Edits to an antibody Fv modelled against a Fur family ferric uptake regulator

The target was a Fur family ferric uptake regulator from Cellulosilyticum.

Target sequence: MADGKKLRYSQQRERIYEYLLSSKEHHPSAEMVYDALRSEIQGLSLGTVYRNLRLLEDLGKIRRVASHQGIDRYDSCCSDHVHFFCQSCGYIENVPKADIEKIRAAVPLGSSYQLFKLDLTLTGLCSKCTIKEITKE

Starting Fv, with heavy (H:) and light (L:) chains numbered sequentially: VH: EVQLQESGPSLVKPSQTLSLTCSVTGDSVSEDLWSWIRKFPGNKLEYMGYINIYGSTNYHPSLKSRISITRDTSKNQHYLQLSSVTTEDTATYYCANGPRGYWGEGTLVTVSA VL: DIVLTQSPATLSVTPGDSVSLSCRASQSVYDLLHWYQQKSHESPRLLIKYATESMSGIPSRFSGSGSGTDFTLSINSVETEDFGMYFCQQDGSDPRTFGGGTKLEIK

All structures and outcomes below are computed predictions, and none has been checked by experiment.

The first mutant, H:Asn52 to Val with L:Tyr30 to His and L:Leu32 to Val, scored far below the starting design. H:Asn52, in CDR-H2, had hydrogen-bonded to the backbone of target Asp58 and Leu59, which a valine side chain cannot do. In CDR-L1, L:Tyr30 had rested against target Tyr50, and L:Leu32 against Tyr50, Arg51 and Arg54. The mutant could not be placed reliably, so its own contacts were unknown.

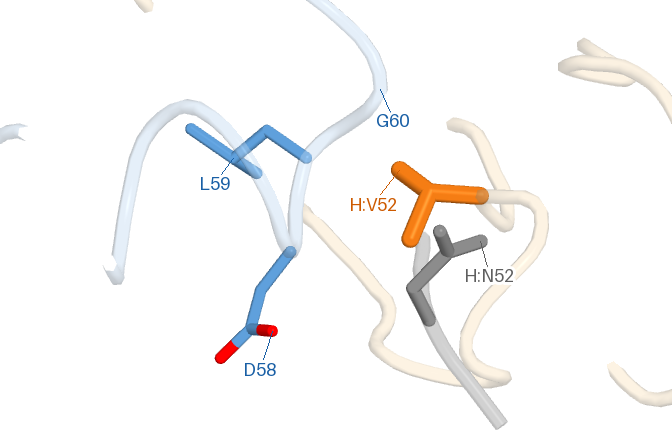
H:Asn52 to Val near target Asp58, Leu59 and Gly60, with the old side chain gray, the new one orange and target residues blue. In every panel, a dashed line is a polar contact in that particular model; only those that persist from model to model count as bonds in the text.

Combining H:Tyr50 to Trp, H:Tyr54 to Trp and L:Leu32 to Val gave a score far below the start. H:Tyr50 had hydrogen-bonded to target Asp58, and H:Tyr54 had lain against Leu59 and Lys61. No dependable pose emerged. The larger rings may have fitted poorly, or the shorter valine may have lost leucine's reach.

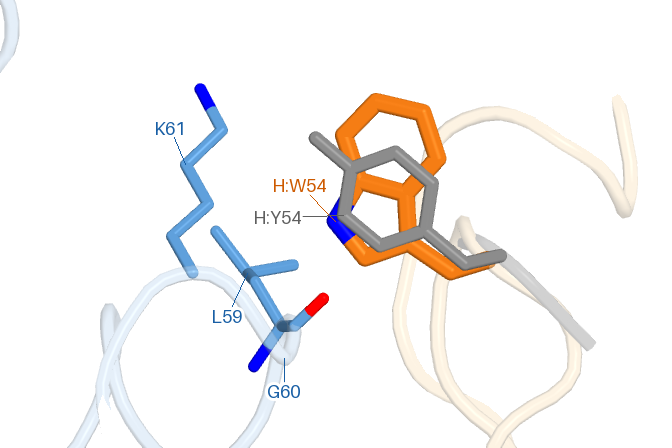
H:Tyr54 to Trp, overlaid on the earlier pose, with target Leu59, Gly60 and Lys61.

With L:Tyr30 to Asn and L:Arg96 to Ser, the mutant fell far below the start. The edits removed a ring touching target Tyr50 and the CDR-L3 arginine that formed a salt bridge with Asp58. Serine also removed a positive charge near target Arg54, but any such relief did not yield a credible pose.

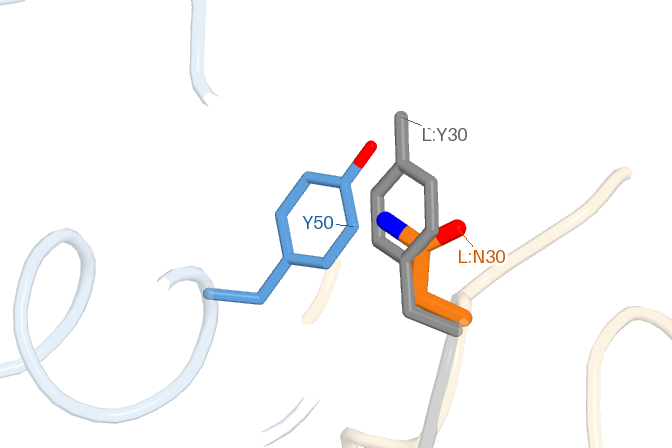
L:Tyr30 to Asn, overlaid on the earlier pose, with target Tyr50.

The pair H:Ile53 to Pro and L:Gly92 to Phe scored far above the start and became the running best. Proline kept isoleucine's contact with target Leu59. L:Phe92 retained the backbone hydrogen bond to Arg64 and added a ring against target Tyr50, plausibly burying aromatic surface that glycine could not cover. The pose also shifted: H:Tyr50 left Asp58 to hydrogen-bond with Arg54, and H:Asn52 lost its bond to the Asp58 backbone. The gain could not be assigned to either edit alone.

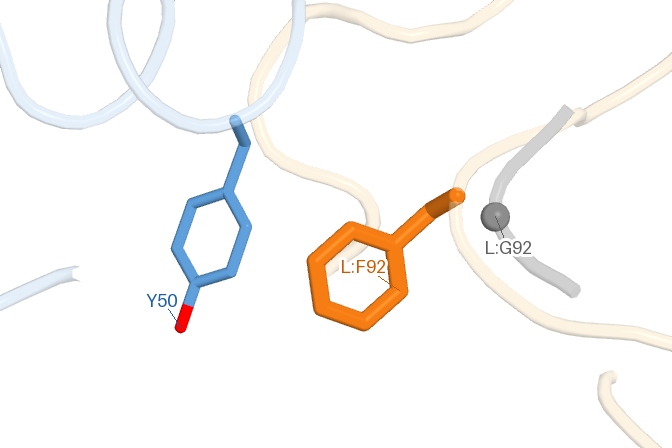
L:Gly92 to Phe beside target Tyr50.

A mutant adding H:Asn52 to His, L:Phe92 to Trp and L:Arg96 to Lys scored far below the running best. H:Asn52 had by then only grazed target Asp58 and Gly60, whereas L:Phe92 met Tyr50 and L:Arg96 paired with Asp58. Lysine keeps the charge but lacks arginine's broad hydrogen-bonding group, and tryptophan needs more room than phenylalanine. Either might have mattered, but the pose was too uncertain to tell.

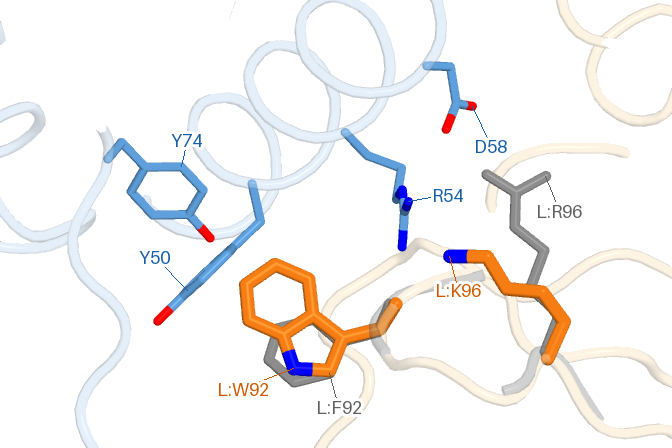
L:Phe92 to Trp and L:Arg96 to Lys, overlaid on the earlier pose, with target Tyr50, Arg54, Asp58 and Tyr74.

H:Asp32 to Tyr, L:Tyr30 to Phe and L:Tyr50 to Phe together put the score far below the running best. L:Phe30 kept the contacts with target Leu46, Gly47 and Tyr50, and L:Phe50, in CDR-L2, kept Arg51 and added Leu55. H:Tyr32 lost the aspartate's faint contact with Leu59, from which H:Tyr54 also withdrew. L:Asp91 gained a backbone hydrogen bond to Arg54 but came near the like-charged Asp58. That repulsion may have contributed, although the contacts did not fully explain so large a drop.

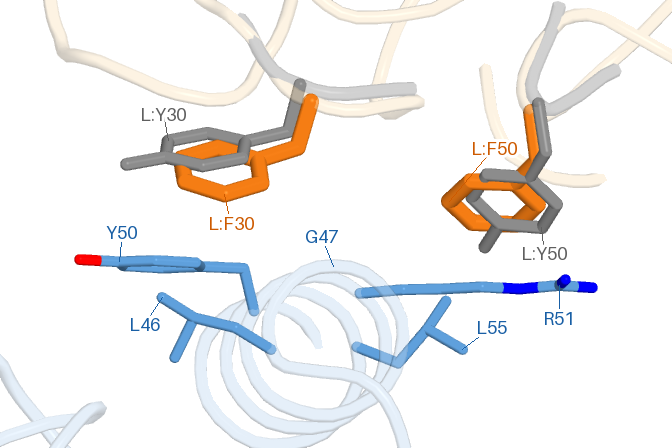
L:Tyr30 to Phe and L:Tyr50 to Phe with target Leu46, Gly47, Tyr50, Arg51 and Leu55.

The mutant with H:Leu33 to Ala, L:Tyr30 to Ser and L:Ser56 to Asp scored above the running best and replaced it. H:Ala33, in CDR-H1, still touched target Asp58, and H:Tyr50 regained contact with that residue, perhaps because alanine left more room. L:Ser30 gave up Leu46 and Gly47 but stayed against target Tyr50, so a ring was evidently not required there. L:Asp56, like the serine before it, made no lasting contact. The three contributions were not separated.

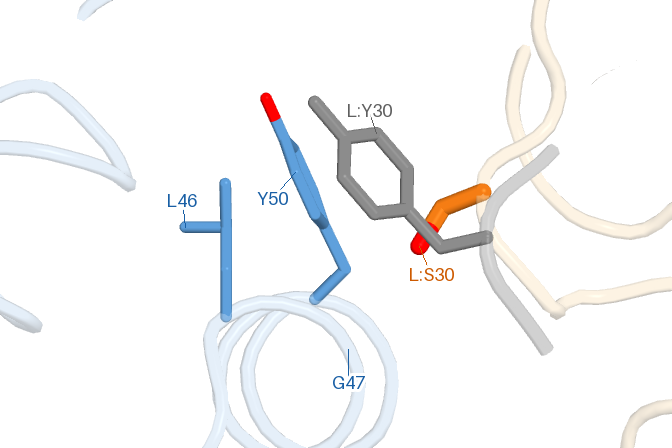
L:Tyr30 to Ser with target Leu46, Gly47 and Tyr50.

Introducing H:Asn52 to Phe, L:Leu32 to Ile and L:Glu53 to Phe left the score far below the new running best. L:Glu53 had formed a salt bridge with target Arg51 and a hydrogen bond with Tyr9, neither of which phenylalanine can provide. Isoleucine altered the branching of the side chain facing Tyr50, Arg51 and Arg54, while H:Asn52 had been only marginally engaged. No trustworthy complex was obtained.

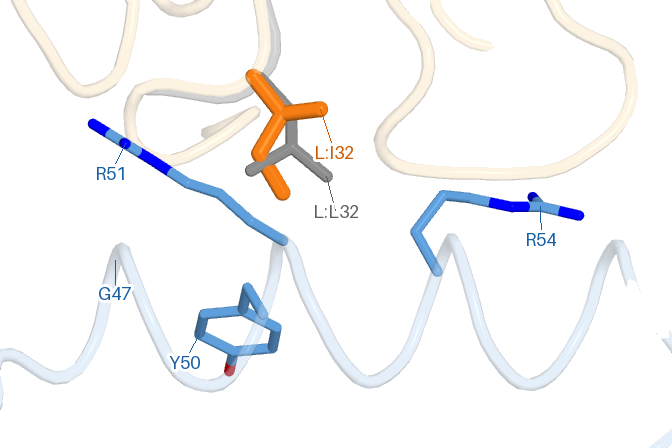
L:Leu32 to Ile, overlaid on the earlier pose, with target Gly47, Tyr50, Arg51 and Arg54.

For L:Asp31 to Tyr with L:Arg96 to Tyr, the score was far below the running best. Each edit put a neutral ring in place of a salt-bridge partner, L:Asp31 having paired with target Arg51 and L:Arg96 with Asp58. Lost charge complementarity was a plausible cause, though the pose remained unresolved.

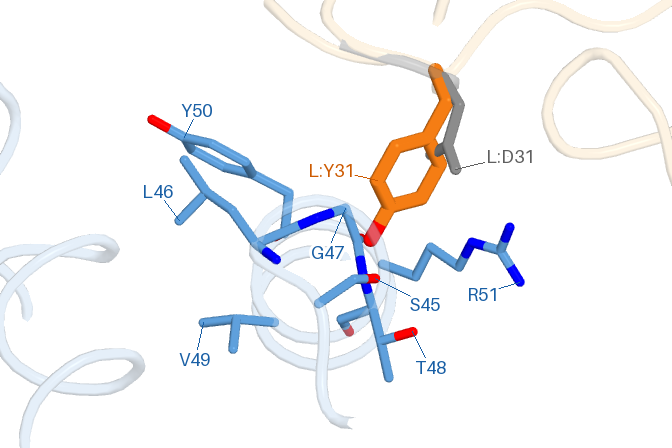
L:Asp31 to Tyr, overlaid on the earlier pose, with target Ser45 through Arg51.

The combination of H:Pro99 to Trp, L:Tyr50 to Met and L:Asp94 to Trp scored far below the running best. H:Pro99, in CDR-H3, had made no persistent contact. L:Tyr50 had lain against target Arg51, where an aromatic face can suit arginine's flat charged group, and L:Asp94 had formed a salt bridge with Arg54 despite the nearby Glu57. The mutant lacked both the ring and the acid and found no reliable placement.

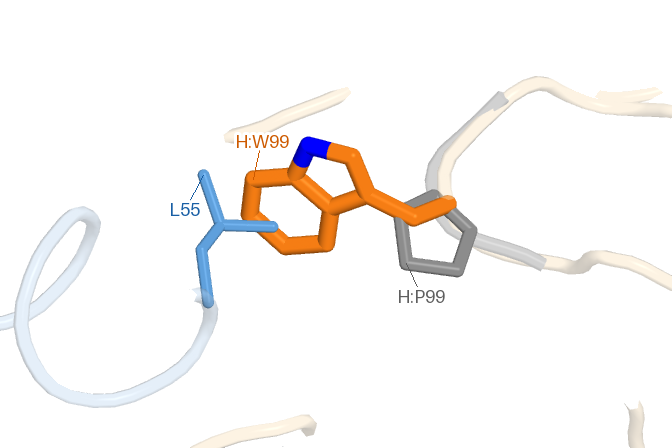
H:Pro99 to Trp, overlaid on the earlier pose, with target Leu55.

H:Ala33 to Pro, H:Tyr50 to Leu and L:Ser93 to Trp produced a mutant that scored below the running best. H:Pro33 and H:Leu50 both still touched target Asp58, but leucine could not keep the tyrosine's hydrogen bond to Arg54, a possible source of the decline. L:Trp93 only brushed Arg64, Gly70 and Asp72, much as serine had brushed Arg54 and Arg64. In the shifted pose, H:Asn52 settled against Leu59 and Gly60, and L:Asp91 traded its packing against Arg54 for a backbone hydrogen bond.

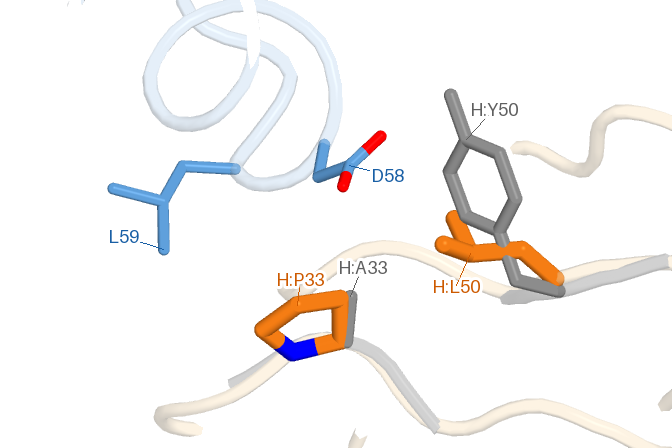
H:Tyr50 to Leu and H:Ala33 to Pro with target Asp58 and Leu59, the old binder overlaid on the new pose.

When H:Asp32 to Trp, H:Tyr54 to Thr and L:Arg96 to Trp were combined, the score dropped far below the running best. H:Asp32 had been at the fringe of target Leu59, and H:Tyr54 had covered Gly60, which the short threonine might not reach. Tryptophan could not reproduce the salt bridge from L:Arg96 to Asp58. The binding arrangement could not be established.

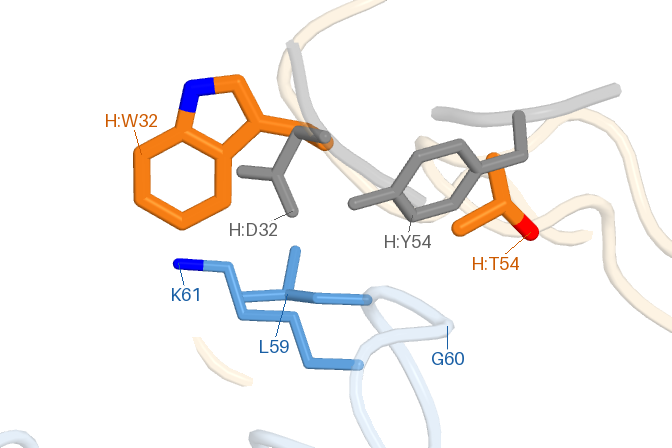
H:Tyr54 to Thr and H:Asp32 to Trp, overlaid on the earlier pose, with target Leu59, Gly60 and Lys61.

The double mutant L:Tyr50 to Asn and L:Arg96 to Asn scored far below the running best. Small neutral amides replaced the ring against target Arg51 and the charge opposite Asp58. No convincing pose was found, suggesting that polarity alone did not substitute for these contacts.

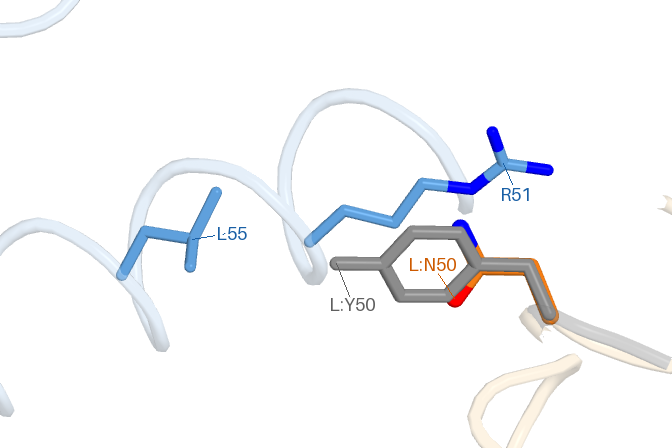
L:Tyr50 to Asn, overlaid on the earlier pose, with target Arg51 and Leu55.

Pairing L:Tyr50 to Gln with L:Phe92 to Trp brought the score far below the running best. Glutamine removed the aromatic face next to target Arg51, while tryptophan enlarged the ring next to target Tyr50. As with the earlier mutant containing L:Trp92, the placement was uncertain, but neither mutant isolated that edit.

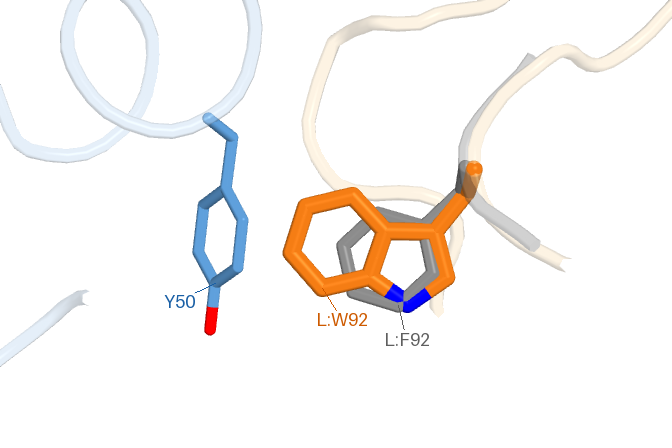
L:Phe92 to Trp, overlaid on the earlier pose, with target Tyr50.

A mutant carrying L:Leu32 to Met, L:Ser93 to Thr and L:Asp94 to Gly scored far below the running best. Methionine offered a more flexible side chain to target Tyr50, Arg51 and Arg54, and threonine changed a position with only slight contacts. Glycine removed the salt bridge to Arg54 and may have loosened CDR-L3. No well-supported pose was available to distinguish these effects.

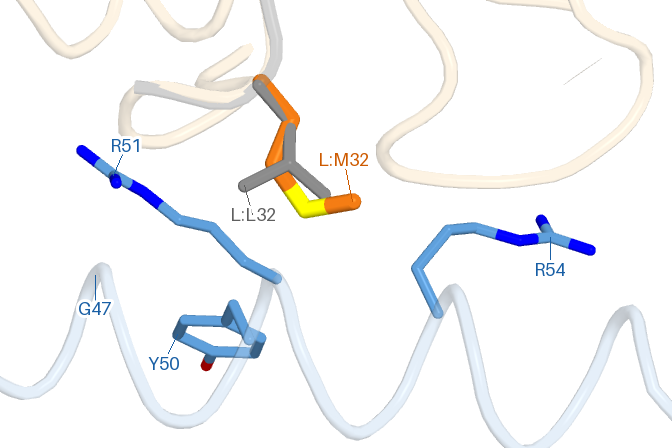
L:Leu32 to Met, overlaid on the earlier pose, with target Gly47, Tyr50, Arg51 and Arg54.

With H:Pro53 to Tyr and L:Asp91 to Trp, the score lay far below the running best. H:Pro53 had sat against target Leu59 and L:Asp91 against Arg54. Both edits added bulk at existing contacts, and the second removed a negative charge beside an arginine. Either could have disturbed the interface, which was not modelled with confidence.

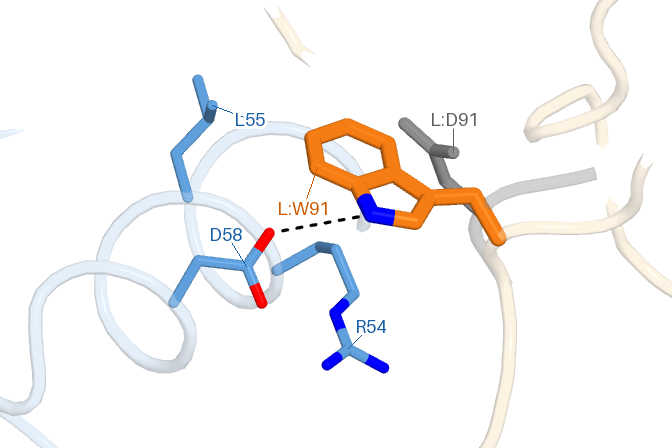
L:Asp91 to Trp with target Arg54, Leu55 and Asp58.

The edits H:Glu31 to Phe, L:Tyr50 to Lys and L:Asp91 to Asn scored far below the running best. H:Glu31 had scarcely reached target Leu59. Lysine placed a positive charge at the position facing Arg51, and asparagine neutralized the acid beside Arg54. Both probably suited this basic patch less well, although the pose was undetermined.

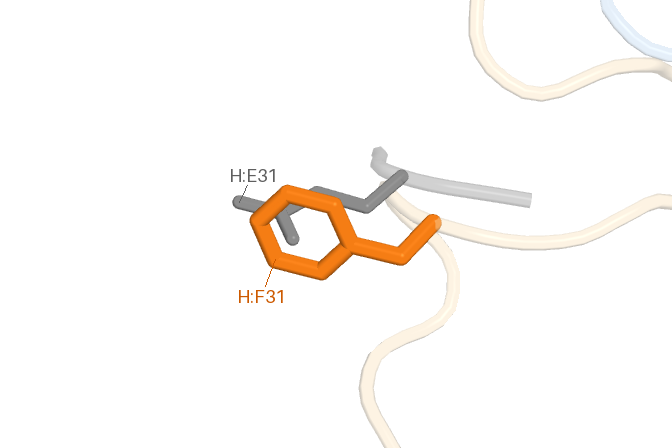
H:Glu31 to Phe, overlaid on the earlier pose, with no target residue close enough to be drawn.

The best design overall carried H:Ile53 to Pro and L:Gly92 to Phe, together with H:Leu33 to Ala, L:Tyr30 to Ser and L:Ser56 to Asp. It scored far above the start, and its predicted interface was moderately confident.

Final Fv: VH: EVQLQESGPSLVKPSQTLSLTCSVTGDSVSEDAWSWIRKFPGNKLEYMGYINPYGSTNYHPSLKSRISITRDTSKNQHYLQLSSVTTEDTATYYCANGPRGYWGEGTLVTVSA VL: DIVLTQSPATLSVTPGDSVSLSCRASQSVSDLLHWYQQKSHESPRLLIKYATESMDGIPSRFSGSGSGTDFTLSINSVETEDFGMYFCQQDFSDPRTFGGGTKLEIK

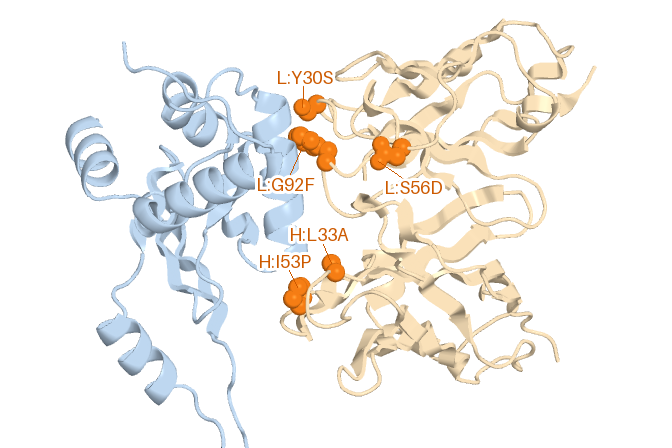
The whole final complex, with the target pale blue, the binder pale orange and side chains that differ from the start as orange spheres.

The predictions favored a binder that matched both the charges and the shape of the target helix spanning Tyr50 to Leu59. Target Arg51 was met by acids at L:Asp31 and L:Glu53 and by the ring of L:Tyr50. Arg54 was met by L:Asp94, L:Asp91 and a hydrogen bond from H:Tyr50, and Asp58 by the positive charge of L:Arg96 and the small H:Ala33. Around target Tyr50, the favored arrangement was the aromatic L:Phe92, whose backbone also bonded to Arg64, with the aliphatic L:Leu32 and the small L:Ser30. The compact H:Pro53 and aromatic H:Tyr54 covered Leu59 and Gly60.

The predictions argued against removing the salt-bridge partners, introducing tryptophan, or replacing L:Leu32, L:Tyr50 or L:Arg96, even with similar residues. Because every mutant combined several edits, these preferences applied to combinations and did not establish the effect of any single edit.